User: The target is a bacterial nucleotidyltransferase: MSIDMERLAEICRRYQVRELALFGSVLRDDFSADSDVDVLVEFEPEAFVGLVHLGHLQEDLERVVGRRVDLVPKRGLKLFVRDTVLAEAEVIYAVSH

The starting nanobody, numbered sequentially along its chain, is: QVQLVESGGGLVRTGGSLRLSCAASGSISRLYVRKWYRQAPGLQREWIATILRGDLTFYASSVEGRFTGSRENEETVYLYLNNLEPEDTAVYYCEVSNNPKRESYWGQGTQVTVSS

Co-folded model of the target and the binder:
């Protein structure tokens, strides 16, 4: 799966994403052809984020990635996995200064 | 300890191709991410590609469609450089890492020179 970063960045700007990261099996050897791509998202503080906003972001990311995306807001991580997920996550987009 | 060696650079004509290699050894089982950067004289280092274990690859728009990254195994990744132009002249660096703890290791680089 081959991704043009500028297309990804355009989507992130459109949805007011501050940071986007990959985690889970996509980073490890246990990723399969049927696996979802786990994506961690943090939005800009001013972003108005509802279920429609999240759903549209997920759909647009799926078009760029070419695979099903499991989009998870950082605040949606369960406490018992949060530190592990954040420690291994690979940031692929972040707003710079 | 992690050691990285980039290789495969050289002199090629415009329109030519090269294959760069990045071989990592040592305690690399938790270092899931390979990135390629390049630095032309007098310029800042530029990210150009990220290669993950899960067959997912990302490219800067300046190289998308011309450069292809692939993973051979846990130790070695390649960057195929196609349709090279003089502006691709740079030292190419590989980084192996994981985030956000930023365990990150770099090689010494391999020179790519593209003549007109």
């Amino acid at each position: 799966m081959s991704i043009d970063m500028e297309r990804l960045a355009e989507i992130c700007r459109r949805y007011q994403v501050r940071e986007l990261a990959l985690f889970g099996s996509v980073l490890r050897d246990d990723f399969s052809a049927d696996s979802d791509v786990d994506v961690l998202v943090e939005f800009e503080p001013e972003a108005f984020v509802g279920l429609v906003h999240l759903g549209h972001l997920q759909e647009d990311l799926e078009r760029v990635v070419g695979r099903r995306v499991d989009l998870v807001p950082k605040r949606g991580l369960k406490l018992f996995v949060r530190d592990t997920v954040l420690a291994e996550a690979e940031v692929i987009y972040a707003v710079s200064h | 300890q992690v050691q990285l060696v980039e290789s495969g650079g050289g002199l090629v004509r415009t329109g030519g191709s090269l294959r760069l290699s990045c071989a990592a050894s040592g305690s690399i089982s938790r270092l899931y991410v390979r990135k390629w950067y390049r630095q032309a004289p007098g310029l800042q280092r530029e990210w150009i590609a990220t290669i993950l274990r899960g067959d997912l690859t990302f490219y800067a728009s300046s190289v998308e469609g011309r450069f292809t990254g692939s993973r051979e195994n846990e130790e070695t990744v390649y960057l195929y450089l196609n349709n090279l132009e003089p502006e691709d002249t740079a030292v190419y660096y590989c980084e192996v890492s994981n985030n956000p703890k930023r365990e990150s290791y770099w090689g010494q680089g391999t020179q790519v020179t593209v003549s007109s």

Expert: All structures and outcomes here are computed predictions, not measurements.

User: What does L52W/R53W/G54F/P100R do to the nanobody?

Expert: It is predicted to bind much more weakly, so the starting design remains the baseline. Originally, binder L52 rests on target L27 and binder R53 forms a salt bridge with target D29. The variant has no reliable placement. Three adjacent aromatics may crowd CDR2, but no change is isolated.

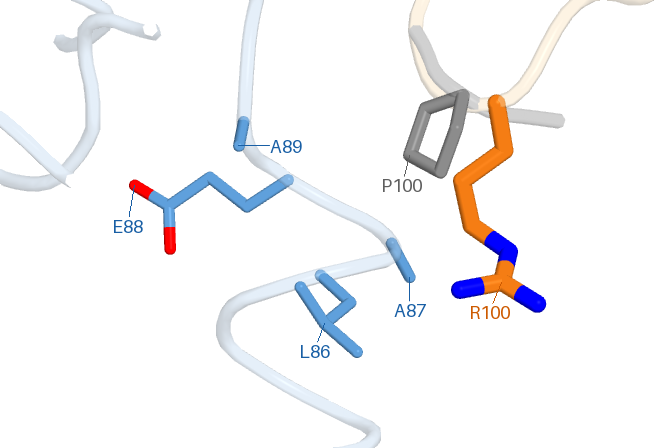
P100R beside target L86 to A89, with the old side chain gray, the new one orange and target residues blue. These views use one predicted model apiece and draw its polar contacts as dashes; the description keeps to bonds found in a majority of the models.

User: What about L52F alone?

Expert: Predicted binding is greatly improved, and this becomes the baseline. Where leucine meets only target L27, phenylalanine also reaches L22, V26, E90 and I92. The larger ring probably fills this mostly hydrophobic patch better.

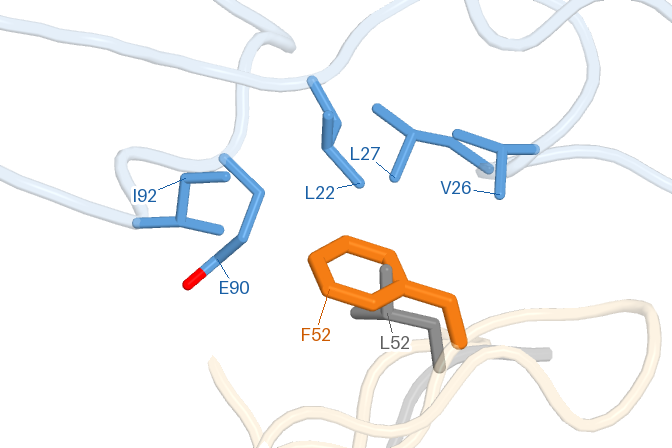
L52F among target L22, V26, L27, E90 and I92.

User: How does R30G/Y32N/L56I/S97R fare?

Expert: It is predicted to bind more tightly, and all four changes carry forward. In CDR3, R97 gains a salt bridge with target E90. In CDR1, N32 trades tyrosine's packing for a hydrogen bond to the target L27 backbone, while G30 has no lasting contact. Binder I56 sits more loosely than leucine did. The new polar contacts may help, though credit cannot be divided.

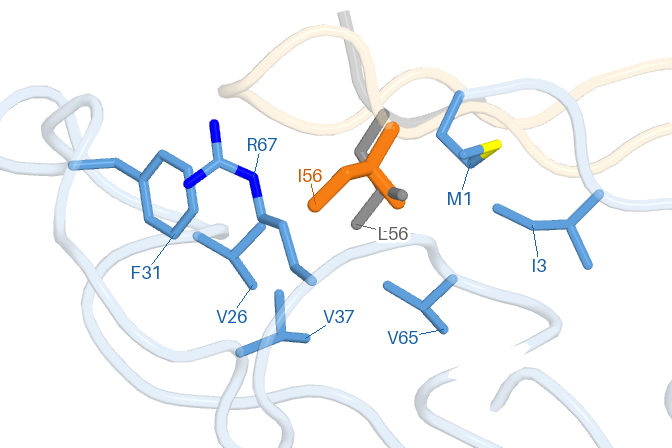
L56I with target M1, I3, V37 and nearby residues.

User: And G54Y/F58I/N99Y/P100R?

Expert: This step sharply reduces predicted binding and is dropped. In the baseline, binder F58 nestles among target I3, M5, L8, L22 and I92, and binder N99 hydrogen-bonds to target E88, A89 and E90. Disturbing both sites could explain why no convincing complex emerges.

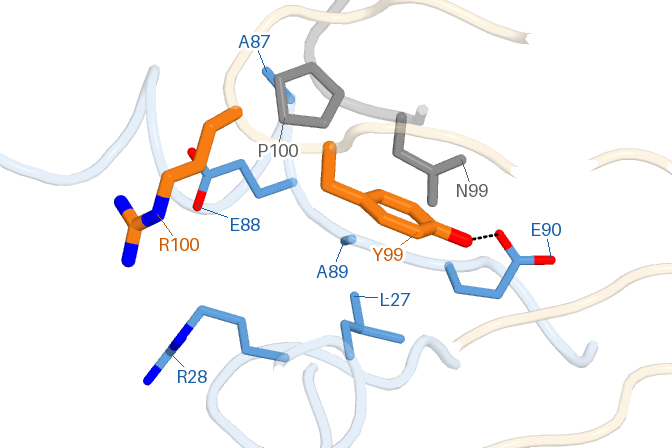
N99Y/P100R near target A87 to E90.

User: What happens with just G54D?

Expert: Predicted binding is reduced, so glycine stays. The aspartate adds packing on target F31 and a salt bridge with target R67, but neighboring binder R53 loses hydrogen bonds to the backbone of target V26 and L27. Glycine may allow a loop shape worth more than the added contacts.

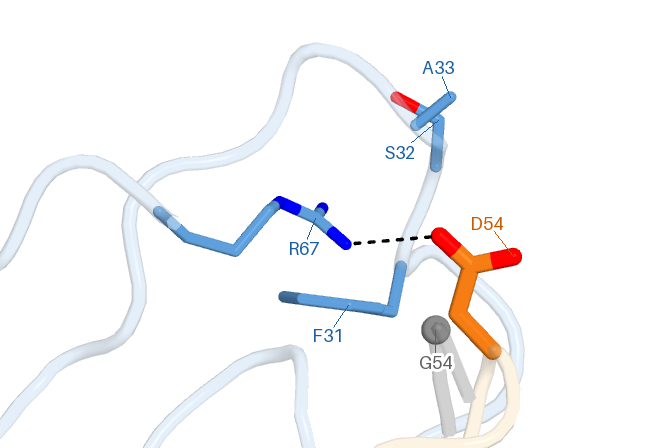
G54D beside target F31 and R67.

User: What comes of N32T/R53Y/T57V/F58W?

Expert: The variant is predicted to bind much more weakly and is set aside. Binder T32 loses the hydrogen bond to target L27. Binder Y53 still packs but lacks arginine's bonds to the target L27 and R28 backbone, and binder W58 no longer reaches target L22. V57 preserves the binder's backbone pairing, so the other losses are likelier causes.

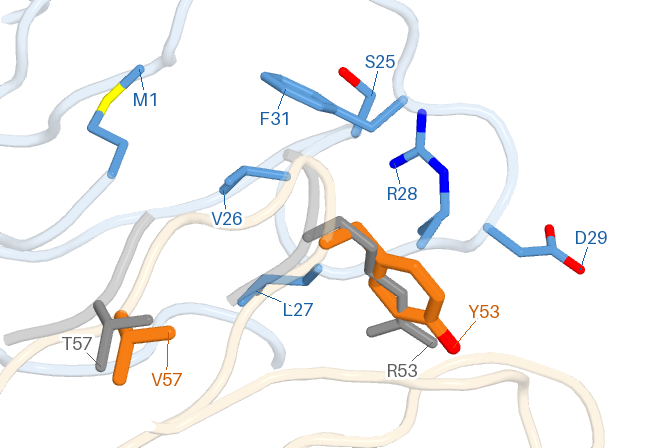
R53Y/T57V with target M1, V26 to D29 and F31.

User: What does N99K do?

Expert: Predicted binding falls steeply, and asparagine is retained. Of its hydrogen bonds to target E88, A89 and E90, lysine keeps only the one to A89. A positive charge looks suited to these glutamates, yet the short amide apparently fits their geometry better.

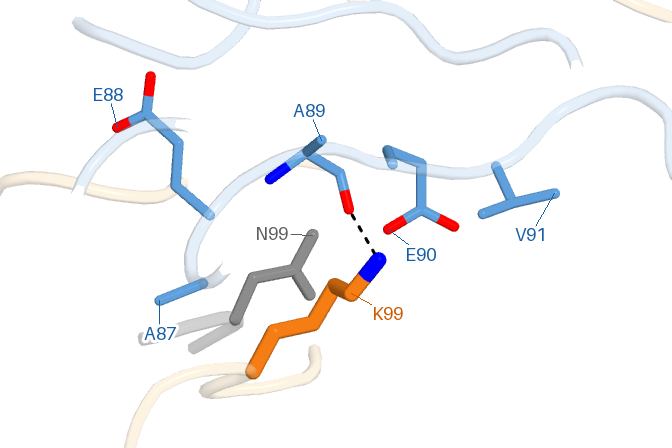
N99K alongside target A87 to V91.

User: How about I56T/F58E/R97T/P100V?

Expert: Much weaker binding is predicted, leaving the baseline in place. The variant finds no dependable position on the target. F58E would put a charge in the hydrophobic patch around target I3 and M5, and R97T removes the partner of target E90. Either could contribute.

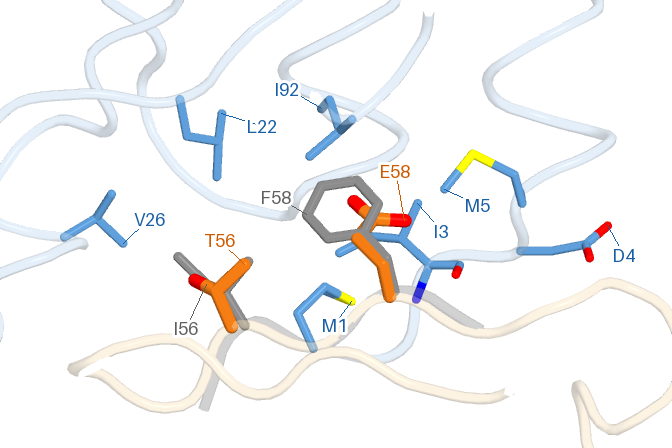
F58E/I56T laid onto the earlier design's pose, near target I3, M5, L22 and I92.

User: What is the effect of T57I/Y59F?

Expert: Predicted binding is improved, making this the baseline. Both CDR2 positions keep their backbone hydrogen bonds along target M1, I3 and M5, while binder I56 now settles against target V37, V65 and R67. The pair may seat this stretch better, though neither change is tested alone.

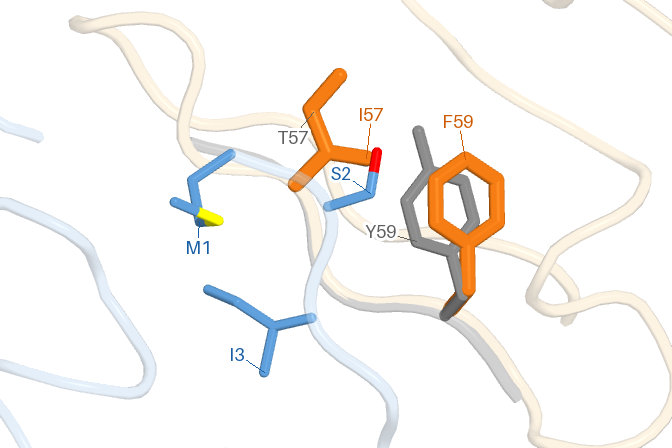
T57I/Y59F along target M1, S2 and I3.

User: And G54A/I56Y/I57F/R97Q?

Expert: This is predicted to bind far more weakly and is not kept. Its placement is too uncertain to read contacts from. Tyrosine may be too large for the space binder I56 occupies beside target V37, and losing binder G54 may strain the loop.

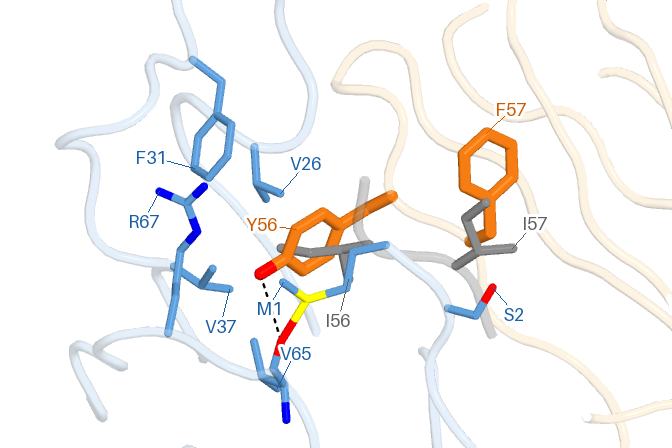
I56Y/I57F near target M1, V37, V65 and R67.

User: Where does F52P/F59Y/R97L/N99D lead?

Expert: Predicted binding is greatly reduced, so the baseline holds. No trustworthy complex results. Proline removes the ring that covers target L22, V26 and L27, and binder D99 would bring negative charge toward target E88 and E90. Both are plausible costs.

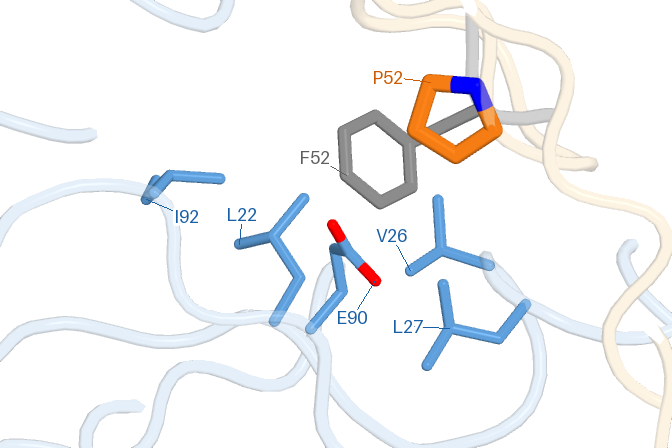
F52P laid onto the earlier design's pose, among target L22, V26, L27, E90 and I92.

User: What about R53N/I57T/F59Y/R102K?

Expert: It is predicted to bind more weakly and is discarded. The shorter binder N53 holds target V26 and F31 but stops packing against L27 and R28. With positions 57 and 59 reverted, binder I56 also loses the packing it gained alongside them. Binder residue 102 has no stable contact either way.

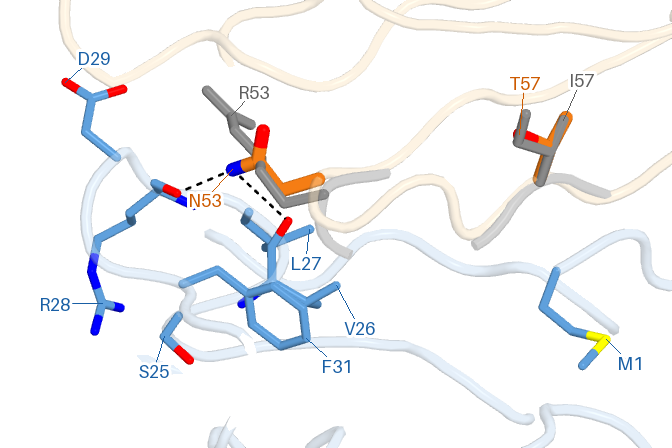
R53N/I57T with target M1, V26, L27, R28 and F31.

User: Does R102A alter anything?

Expert: It reduces predicted binding, so arginine remains. Neither side chain at this CDR3 position consistently touches the target, so direct contacts do not explain the result. Binder R53 loses its hold on target L27, which suggests an indirect effect.

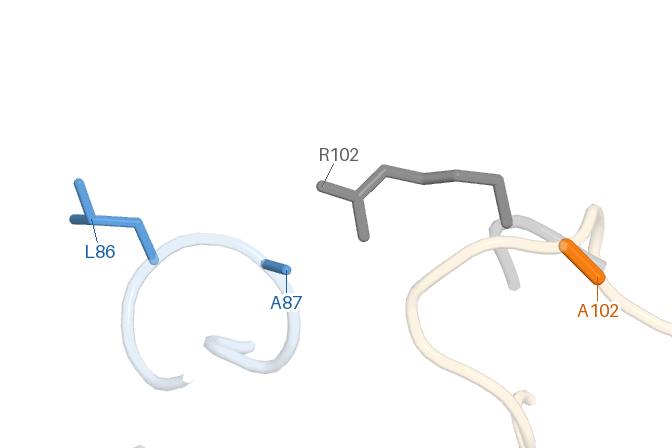
R102A with target L86 and A87.

User: How does I57L compare?

Expert: Predicted binding is much weaker, and isoleucine stays. The backbone bonds to target M1 and I3 survive, but binder R53 loses contacts with target L27 and R28. Isoleucine, like the original threonine, branches next to the backbone, which may favor the extended shape of this segment.

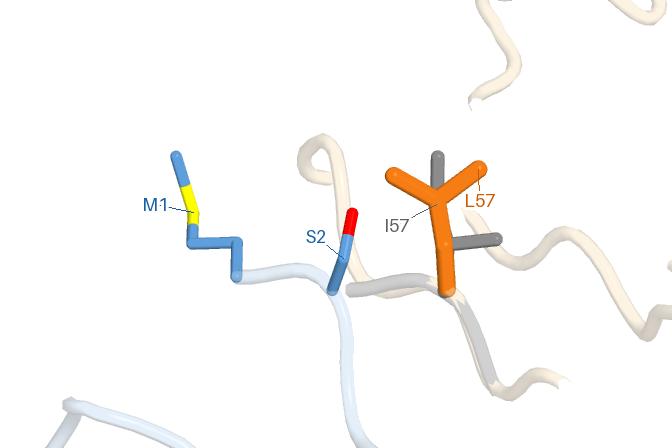
I57L beside target M1 and S2.

User: And F58Y?

Expert: The design is predicted to bind far more weakly, so F58 is kept. Tyrosine retains target M5 and I92 but loses I3, L8 and L22, and binder W47 parts from target M5. The added hydroxyl probably suits this close, nonpolar pocket poorly.

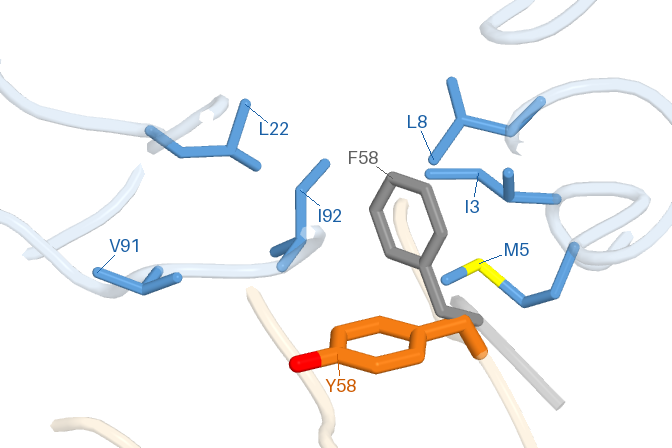
F58Y among target I3, M5, L8, L22 and I92.

User: What follows from F59V?

Expert: Predicted binding is reduced, and the baseline stands. Valine keeps the contact with target S2 and the backbone bonds to I3 and M5, so the local contacts offer no explanation. Binder R53 again slips from target L27 and R28, perhaps outweighing new CDR1 contacts.

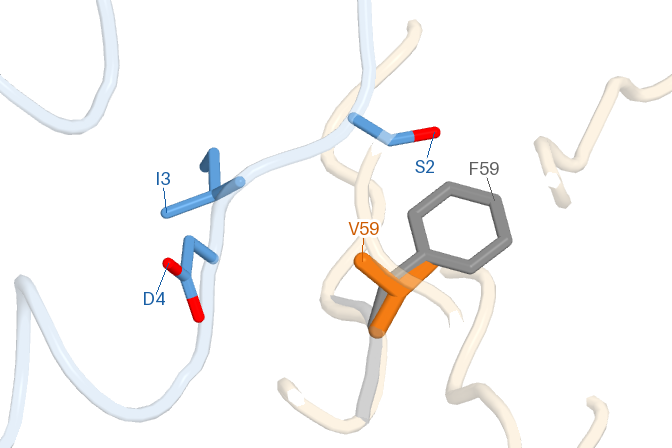
F59V along target S2, I3 and D4.

User: What does P100M give?

Expert: Predicted binding is essentially unchanged, and proline stays. Both side chains lie against target A87 and E88, suggesting that this CDR3 contact does not depend on proline's ring.

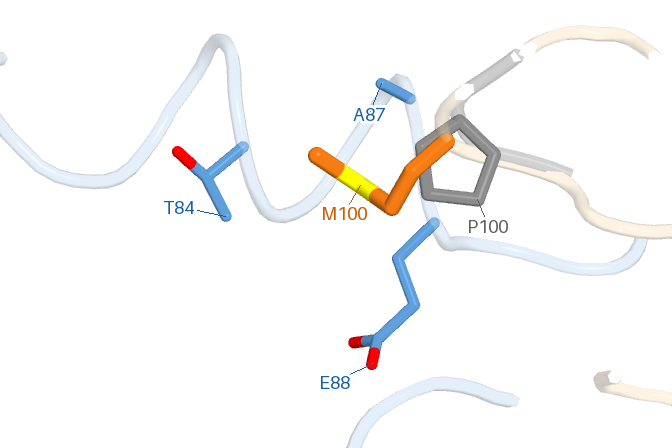
P100M near target T84, A87 and E88.

User: Which design is best overall, and what does this target want?

Expert: The best carries R30G/Y32N/L52F/L56I/T57I/Y59F/S97R and is predicted to bind much more tightly than the start: QVQLVESGGGLVRTGGSLRLSCAASGSISGLNVRKWYRQAPGLQREWIATIFRGDIIFFASSVEGRFTGSRENEETVYLYLNNLEPEDTAVYYCEVRNNPKRESYWGQGTQVTVSS

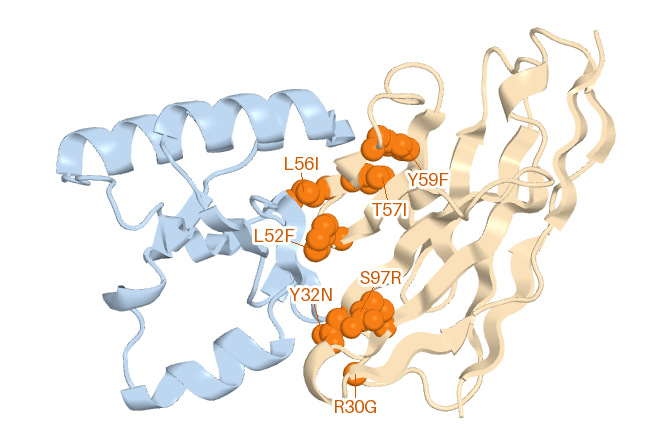
The final complex, with the target pale blue, the binder pale orange and side chains that differ from the start as orange spheres.

The predictions favor an interface led by CDR2. Binder F52 and F58 cover hydrophobic patches that share target L22 and I92. Binder D55, I57 and F59 pair backbone to backbone with the target's N-terminal residues, with isoleucine preferred over leucine at 57 and phenylalanine over valine at 59. Between the two patch-filling rings, binder R53 grips the target V26 to R28 backbone, binder G54 probably permits the loop's shape, and binder I56 adds compact packing.

Polar contacts complete the site: binder N32 bonds to target L27, binder K35 pairs with target E90, and the binder N99 amide engages target E88 to E90. Binder position 100 tolerates methionine.

The predictions disfavor a hydroxyl on the binder's ring at 58, lysine at 99, aspartate at 54, alanine at 102 and several bulky CDR2 changes together. New contacts tend not to pay when binder R53 loses its grip.